# Designing a minibinder for a cyanobacterial Rieske protein

The target is a Rieske (2Fe-2S) iron-sulfur domain protein from Cyanobacterium.

Target sequence: MKRRRFFSLTLFSFIFTTFLPVFHKVFAQETENNFYKLGSLTDLEENGFLLNENLEIGAVLVILKEDNSLIAIEPTCTHMGCLVEWNKQENLFICPCHNSKFQEDGKVVEGLAISDLPIYQVKIENNTVFVANQ

Starting binder: HLSEEERMYILYLEMLEILQELANEAKEVRKEYKENKEDEELKEELKEYRFRIREIMELIYSMADIFGEEVKEEADRVANQLYQ

Co-folded model of the target and the binder:
């Protein structure tokens, strides 16, 4: 096993427990990601996707892949703004308007689209799907 | 002799351990699937793991009435390893 060379955390742990409320408030305010509720995990599993066009962070599409992983992206095609759809046979997002194609990480790989699709963070909490900016 | 509440808490801990084992196993199958995405047997295995994981999660969620919301938080932490 590798030994850790850093100082023992016992002293820091004790200090942090006494200052945690103030320390947490300050750092949470500066580094906190805002997570937005997108929908239920039950609905995601039943339909294979969740879509909301009107979140404060923009339009968000979440896909449940066949390997049980989740993809969260901005679905607005960078060519003309149509919403892309997941094609599970090709493992690509495909814009229905002009067939631009994007990899699961948002990278454009075919068509007239000019840039990649942004990706979002995604997590599950209490049977609910939440999303946030990277 | 253990009380009923103590038996339920031990059951919760066992379910959380099973949930972790299922998530780990599903991630190993995911690695095989990435190398052979046309394998229908691997796809079915992944679906079965997700179903079993959901069953355990729902059982743990039902225990929140007894042990509080903390049990849901722990189950979520483990389950997110699968969905990541």
């Amino acid at each position: 096993m590798k030994r850790r060379r850093f100082f023992s955390l016992t002293l820091f742990s004790f200090i942090f427990t006494t200052f945690l409320p103030v320390f947490h408030k300050v750092f949470a305010q500066e580094t906190e990601n805002n997570f937005y509720k997108l929908g239920s995990l039950t609905d995601l599993e039943e339909n294979g996707f969740l879509l909301n066009e009107n979140l404060e962070i923009g339009a968000v599409l979440v896909i449940l892949k066949e390997d049980n992983s989740l993809i969260a992206i901005e679905p607005t095609c960078t060519h003309m703004g149509c919403l892309v759809e997941w094609n599970k046979q090709e493992n690509l997002f495909i814009c229905p308007c002009h067939n631009s194609k994007f990899q699961e990480d948002g990278k454009v790989v075919e068509g007239l689209a000019i840039s990649d699709l942004p990706i979002y963070q995604v997590k599950i909490e209490n049977n609910t799907v939440f999303v946030a900016n990277q | 002799h253990l009380s009923e509440e103590e038996r339920m808490y031990i059951l919760y801990l066992e379910m959380l351990e099973i949930l972790q084992e299922l998530a780990n196993e599903a991630k190993e199958v995911r690695k095989e699937y990435k190398e052979n995405k046309e394998d229908e047997e691997l796809k079915e295995e992944l679906k079965e793991y997700r179903f079993r994981i959901r069953e355990i999660m729902e059982l743990i969620y039902s225990m929140a009435d007894i042990f509080g919301e903390e049990v849901k938080e722990e189950a979520d932490r483990v389950a997110n390893q699968l969905y990541q």

All structures and all effects of mutations here are inferred by computation, not measured.

## Contacts with the target loops at D67 and N126

Binder D76, in helix 3, rests against target E125 and hydrogen-bonds to the backbone of target N126. What does D76→R do to affinity?

Prediction: Lowers it sharply. The model finds no reliable placement for this variant. Arginine's charge might seem to suit E125, but its side chain may be too long here. The starting binder remains the parent sequence, the best design so far, on which the next variant is built.

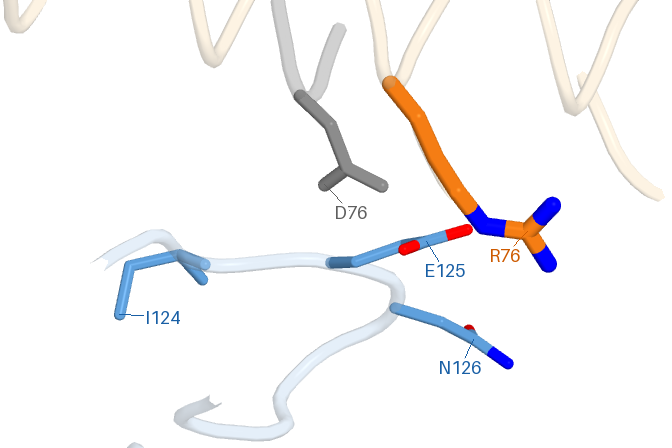
D76→R overlaid on the parent pose, with the old side chain gray, the new one orange and target I124, E125 and N126 blue. Throughout, dashed lines are the polar contacts of just the one model drawn; the description keeps to bonds found in a majority of the models.

In binder helix 1, R30 lies against target D67 and hydrogen-bonds to its backbone. With R30→N, is binding increased, decreased or unchanged?

Prediction: Greatly decreased. The binding mode becomes uncertain. Short, neutral asparagine probably lacks the reach and charge to complement this acidic loop, and R30 stays.

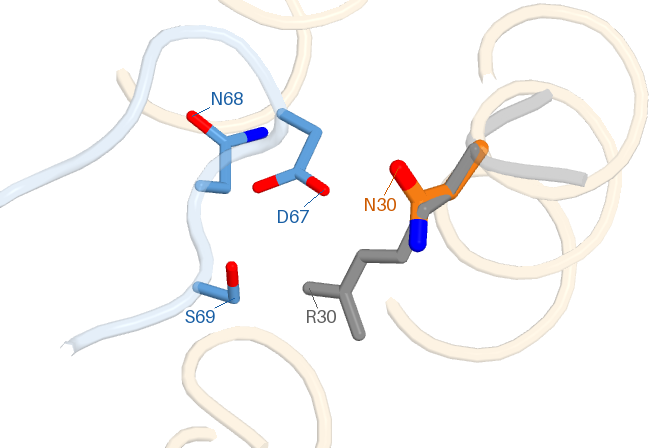
R30→N on the parent pose, beside target D67, N68 and S69.

D76→L puts a similarly sized hydrophobic residue where the binder meets target E125 and the N126 backbone. Is binding diminished in this variant?

Prediction: Yes, severely. No convincing complex emerges. Leucine's side chain cannot hydrogen-bond, which suggests that the position needs polarity as well as compactness. D76 is kept.

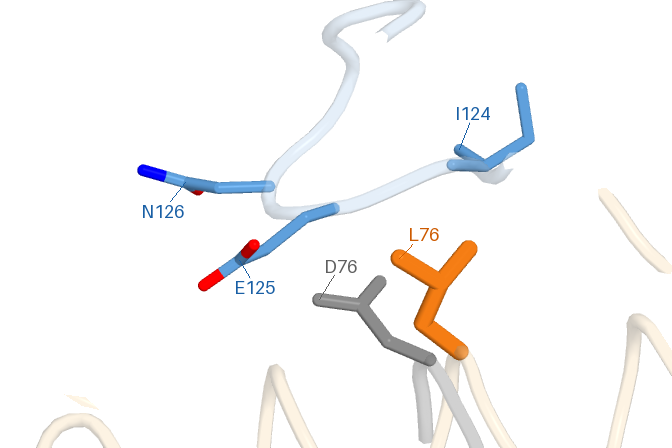
D76→L on the parent pose, near target I124, E125 and N126.

Along binder helix 3, K72 hydrogen-bonds to target N126, while L82 touches target N68. Do K72→Y and L82→E together improve affinity?

Prediction: No, affinity drops steeply. The binder has no dependable pose, and neither mutation is kept. Losing lysine's hydrogen bond or bringing a negative charge toward an acidic loop could be responsible, but the pair does not separate these effects.

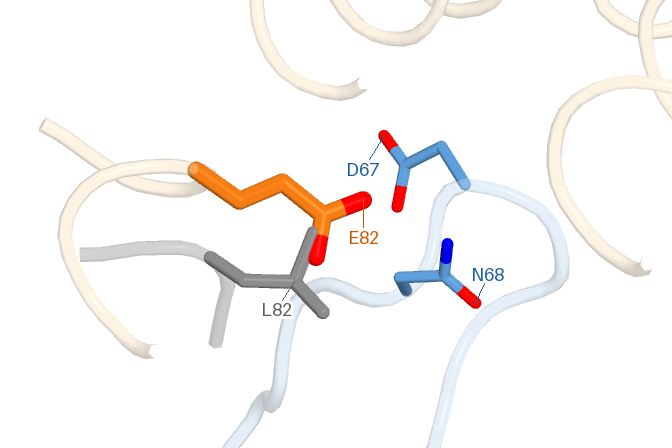
L82→E on the parent pose, with target D67 and N68.

Binder R30 contacts target D67, and K43 in binder helix 2 forms a salt bridge with target E66. How does a variant with R30→L and K43→E stack up against the parent sequence on binding?

Prediction: Far behind it. The model cannot settle on a placement. Removing two positive charges and adding a negative one plausibly turns attraction to this loop into repulsion. Both mutations are discarded.

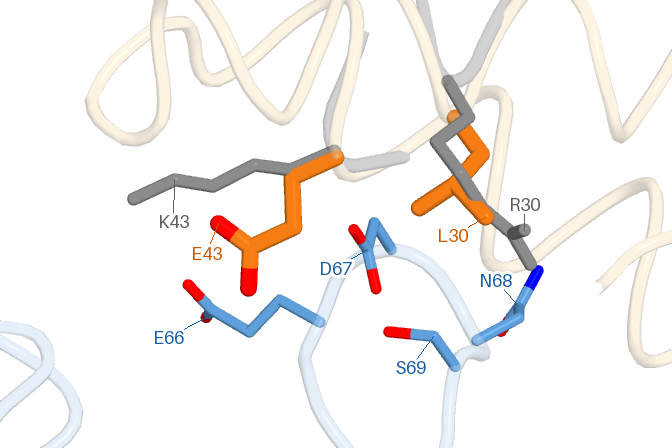
R30→L and K43→E on the parent pose, facing target E66, D67, N68 and S69.

## Target N68 and the surrounding surface

Near the end of helix 3, binder L82 leans on target N68. After L82→F, how well does the binder bind?

Prediction: Probably much better than before. F82 meets the same target residue, so no new partner explains the gain. Its flat ring may offer a broader surface to the asparagine. L82→F enters the parent sequence.

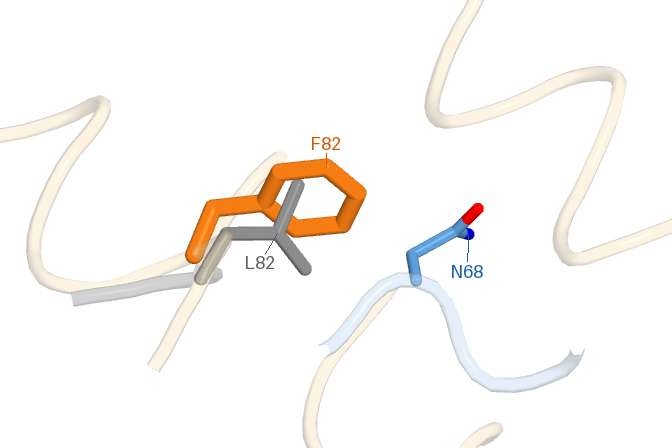
L82→F beside target N68.

The binder's F82 ring now sits against target N68. What does F82→V do to affinity?

Prediction: Lowers it substantially. V82 only grazes N68. Hydrophobicity alone seems insufficient, since this short, branched side chain hardly spans the gap. F82 is retained.

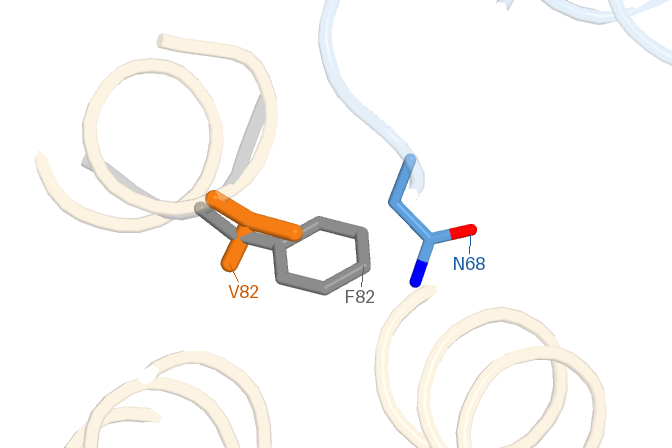
F82→V beside target N68.

From helix 2, binder R50 lies along target E45, L64 and N68 and hydrogen-bonds to N68. Does R50→E leave binding increased, decreased or unchanged?

Prediction: Strongly decreased. The complex is no longer well defined. Glutamate likely gives up arginine's long contact surface while placing like charge near target E45. R50 remains.

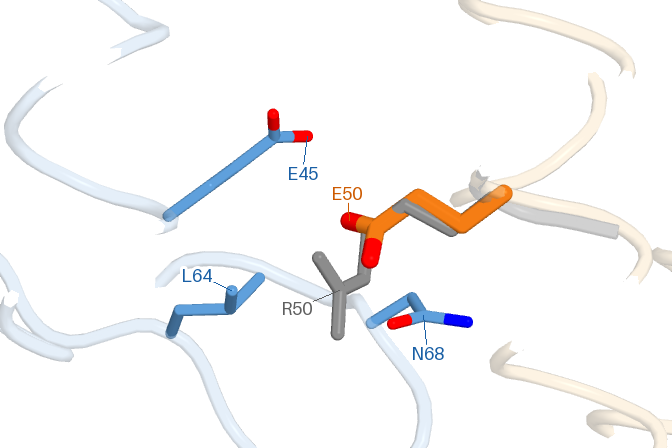
R50→E on the parent pose, with target E45, L64 and N68.

K37, in a binder loop, just brushes target N91. Is binding diminished in the K37→N variant?

Prediction: No, it is about the same. N37 makes no consistent target contact, and the binder shifts its position. The glancing lysine contact apparently contributes little. With no clear gain, the parent sequence keeps K37.

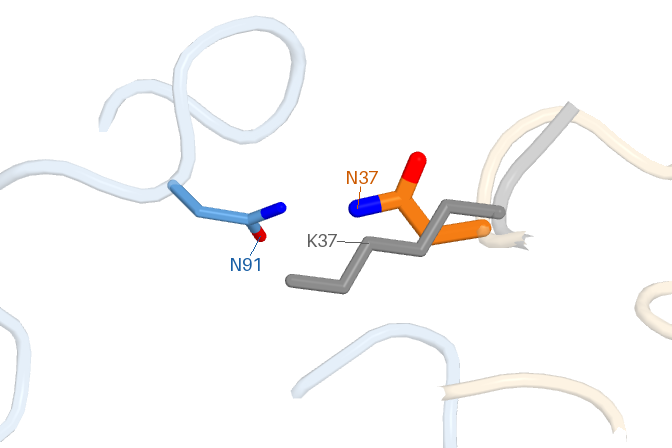
K37→N near target N91, with the parent binder overlaid on the new pose.

Binder Y83, in helix 3, nestles among target L41, L64, L70 and I124. It also hydrogen-bonds to target E45 and, backbone to backbone, to L70. Could you say whether Y83→M improves affinity?

Prediction: No, affinity falls a long way. No trustworthy pose is found. Methionine is hydrophobic, but its slender, flexible chain probably covers this patch less well than a rigid ring. The mutation is not kept.

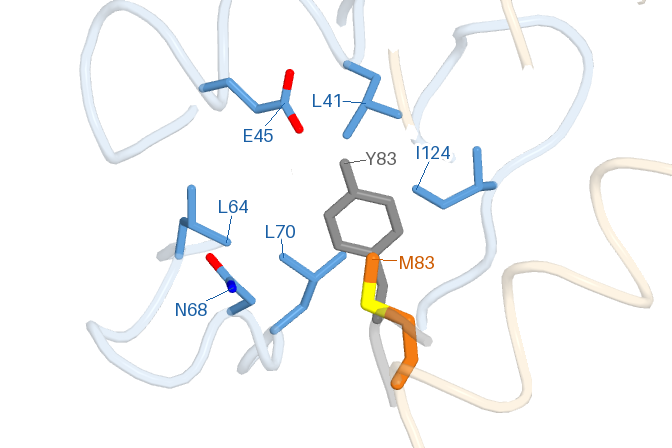
Y83→M on the parent pose, among target L41, E45, L64, N68, L70 and I124.

## Binder helices 1 and 3

Binder D76 engages target E125 and the N126 backbone, while binder F82 covers target N68. How does the variant with D76→E and F82→Y compare with the parent sequence on binding?

Prediction: Far behind it. E76 preserves the backbone hydrogen bond but brings its negative charge close to E125. Y82 still lies against N68 and adds a hydrogen bond to it. Charge repulsion is a plausible cause, although the new hydroxyl could carry its own cost. Neither mutation goes forward.

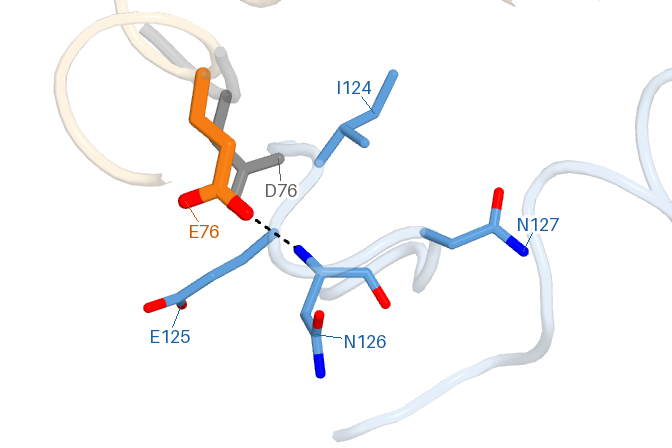
D76→E with target I124, E125, N126 and N127.

Binder R30 now touches target D67 and S69, still hydrogen-bonding to the D67 backbone. Binder Y83 occupies the hydrophobic patch and hydrogen-bonds to target E45. After R30→K and Y83→F, how well does the binder bind?

Prediction: Probably better than before. K30 stays against D67 without the hydrogen bond. F83 loses the bond to E45, keeps the hydrophobic contacts and the backbone bond with target L70, and also meets target N68. Elsewhere, binder Q84 loses its hydrogen bond to the backbone of target V122.

Phenylalanine may seat better on the patch while lysine preserves a useful charge, but neither mutation can be credited alone. Both join the parent sequence, showing that a design can improve while giving up hydrogen bonds.

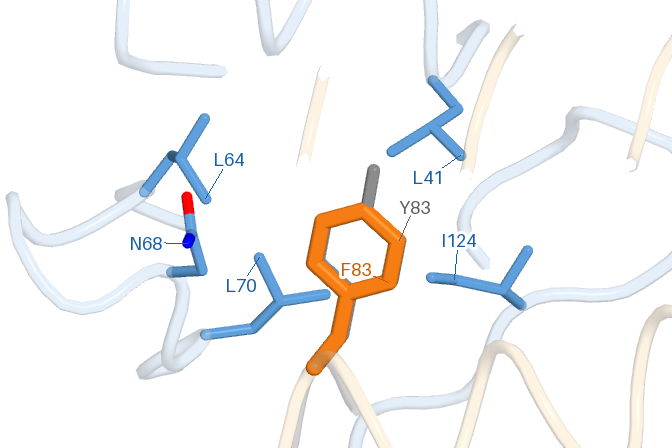
Y83→F among target L41, L64, N68, L70 and I124, with the parent binder overlaid on the new pose.

Binder L16, in helix 1, has no regular target partner, whereas binder D76 meets target E125 and N126. What do L16→K and D76→E do to affinity?

Prediction: Lower it greatly. The binder's placement becomes unreliable, and the pair is dropped. D76→E has now appeared in two poor variants, hinting that even a little extra length is unwelcome. It is isolated in neither, however, and K16 might disturb the binder's own fold.

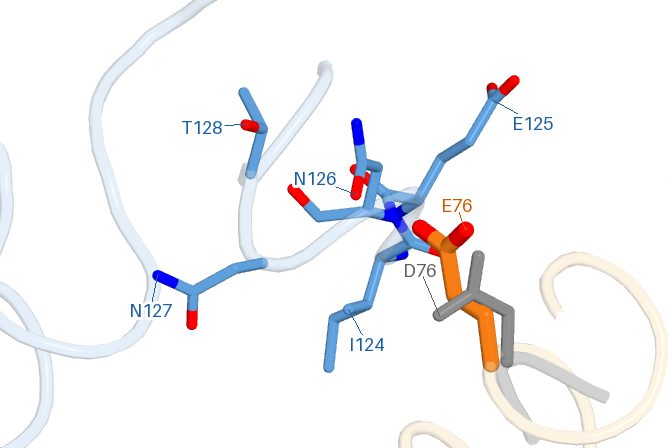
D76→E on the parent pose, near target I124, E125, N126, N127 and T128.

In helix 1, binder Y33 hydrogen-bonds to target E66 and rests on target D67. Binder K72 hydrogen-bonds to target N126. With Y33→N and K72→N, is binding increased, decreased or unchanged?

Prediction: Decreased. The pose moves, with N33 scarcely reaching D67 and N72 only skimming N126. Asparagine can form hydrogen bonds but seems too short at these sites, though each mutation's share of the loss is unknown. Y33 and K72 stay.

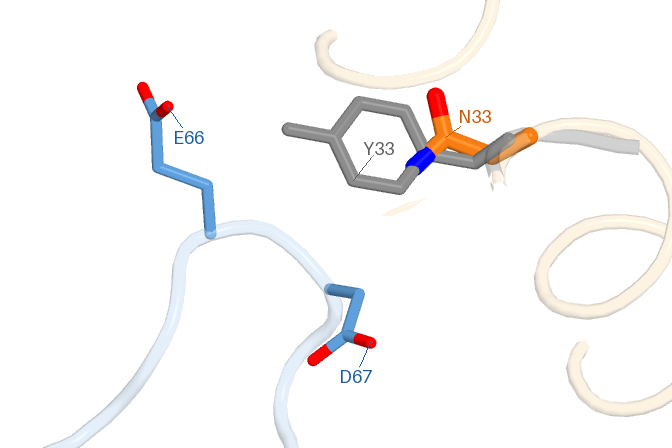
Y33→N beside target E66 and D67.

## Binder helix 2 and the target glutamates

Binder R50 now forms a salt bridge with target E45, besides contacting target L64 and N68. Binder R54 also pairs with E45, lies against target L41 and hydrogen-bonds to target T42 and N127. Is binding diminished in the variant with R50→E and R54→M?

Prediction: Yes, heavily. No clear binding mode survives. Neither replacement can form a salt bridge with E45, and glutamate probably repels it. Both arginines are retained.

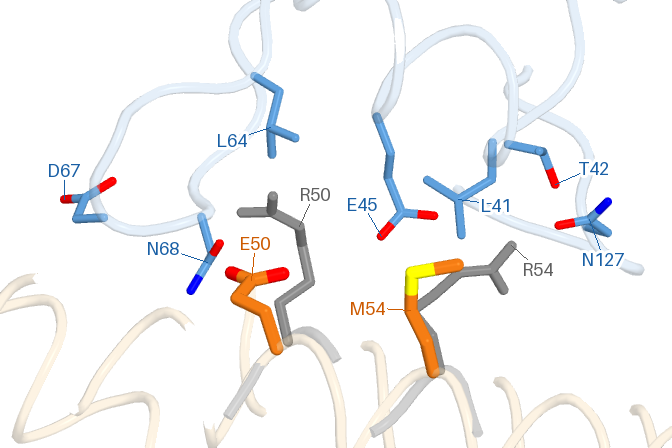
R50→E and R54→M on the parent pose, with target L41, T42, E45, L64, D67, N68 and N127.

Binder Y9, in helix 1, makes no lasting target contact, while binder K43 forms the salt bridge with target E66. Would Y9→F with K43→H improve affinity?

Prediction: No, affinity drops. F9 likewise has no steady partner, and H43 touches E66 without a salt bridge. Histidine is shorter and mostly uncharged at neutral pH, making it the likelier cause, though an indirect effect of F9 is possible. The parent sequence is unchanged.

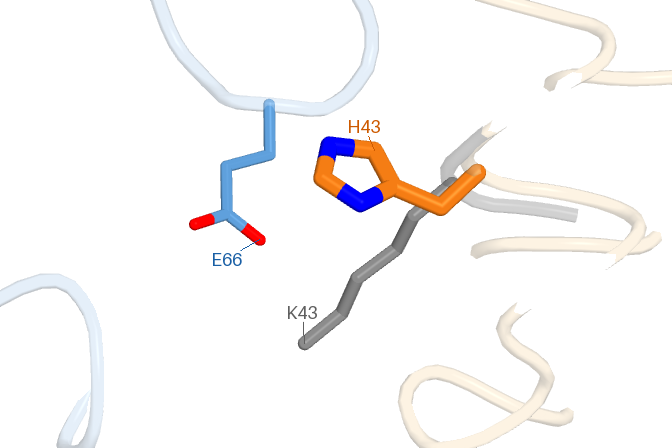
K43→H beside target E66.

Binder R54 spans target L41, T42, E45 and N127. How does the R54→S variant stack up against the parent sequence on binding?

Prediction: Far behind it. The model cannot place the binder with confidence, even with R50 present. Serine presumably cannot replace arginine's combination of reach, charge and hydrogen bonding. R54 stays.

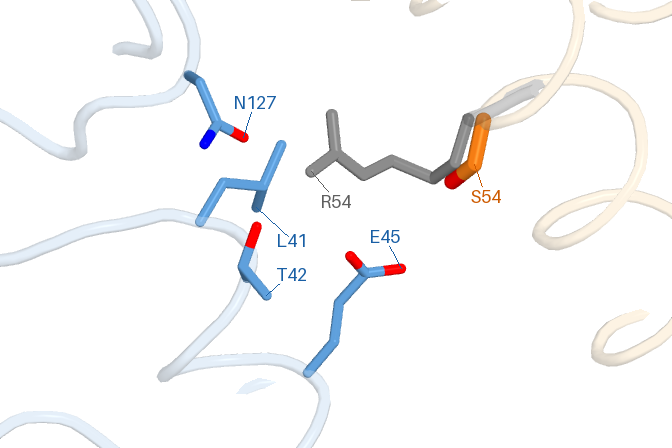
R54→S on the parent pose, with target L41, T42, E45 and N127.

## The whole interface

The best design carries R30→K, L82→F and Y83→F. Its interface is modelled with confidence, and its predicted binding is far better than that of the starting binder.

Final binder: HLSEEERMYILYLEMLEILQELANEAKEVKKEYKENKEDEELKEELKEYRFRIREIMELIYSMADIFGEEVKEEADRVANQFFQ

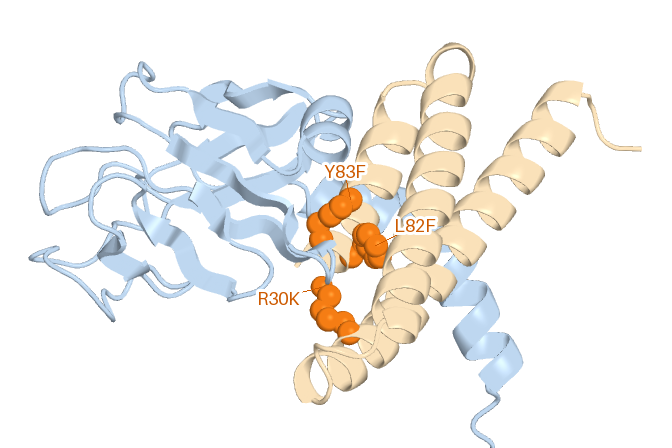
The final complex, with the target pale blue, the binder pale orange and the side chains changed from the start as orange spheres.

The predictions favor aromatic rings at the end of binder helix 3: F82 against target N68, and F83 on the patch formed by target L41, L64, L70 and I124. Only L82→F shows its benefit in isolation. Valine at 82 and methionine at 83 are poor substitutes.

They also favor long, positive side chains facing the target's acidic residues: binder lysine or arginine at 30 for target D67, binder K43 for target E66, and binder R50 and R54 for target E45. Binder position 76 is the exception, where a short aspartate bonded to the target N126 backbone is preferred despite the neighboring E125. Binder Y33 and K72 appear worth keeping, though they change only in paired mutations. Binder L46, Y61, N80 and Q84 also contact the target, but their preferences are untested.

On these predictions, avoid shortening the binder's long polar contacts, neutralizing or reversing its positive charges opposite target E45, E66 and D67, or placing a longer or hydrophobic side chain at binder position 76.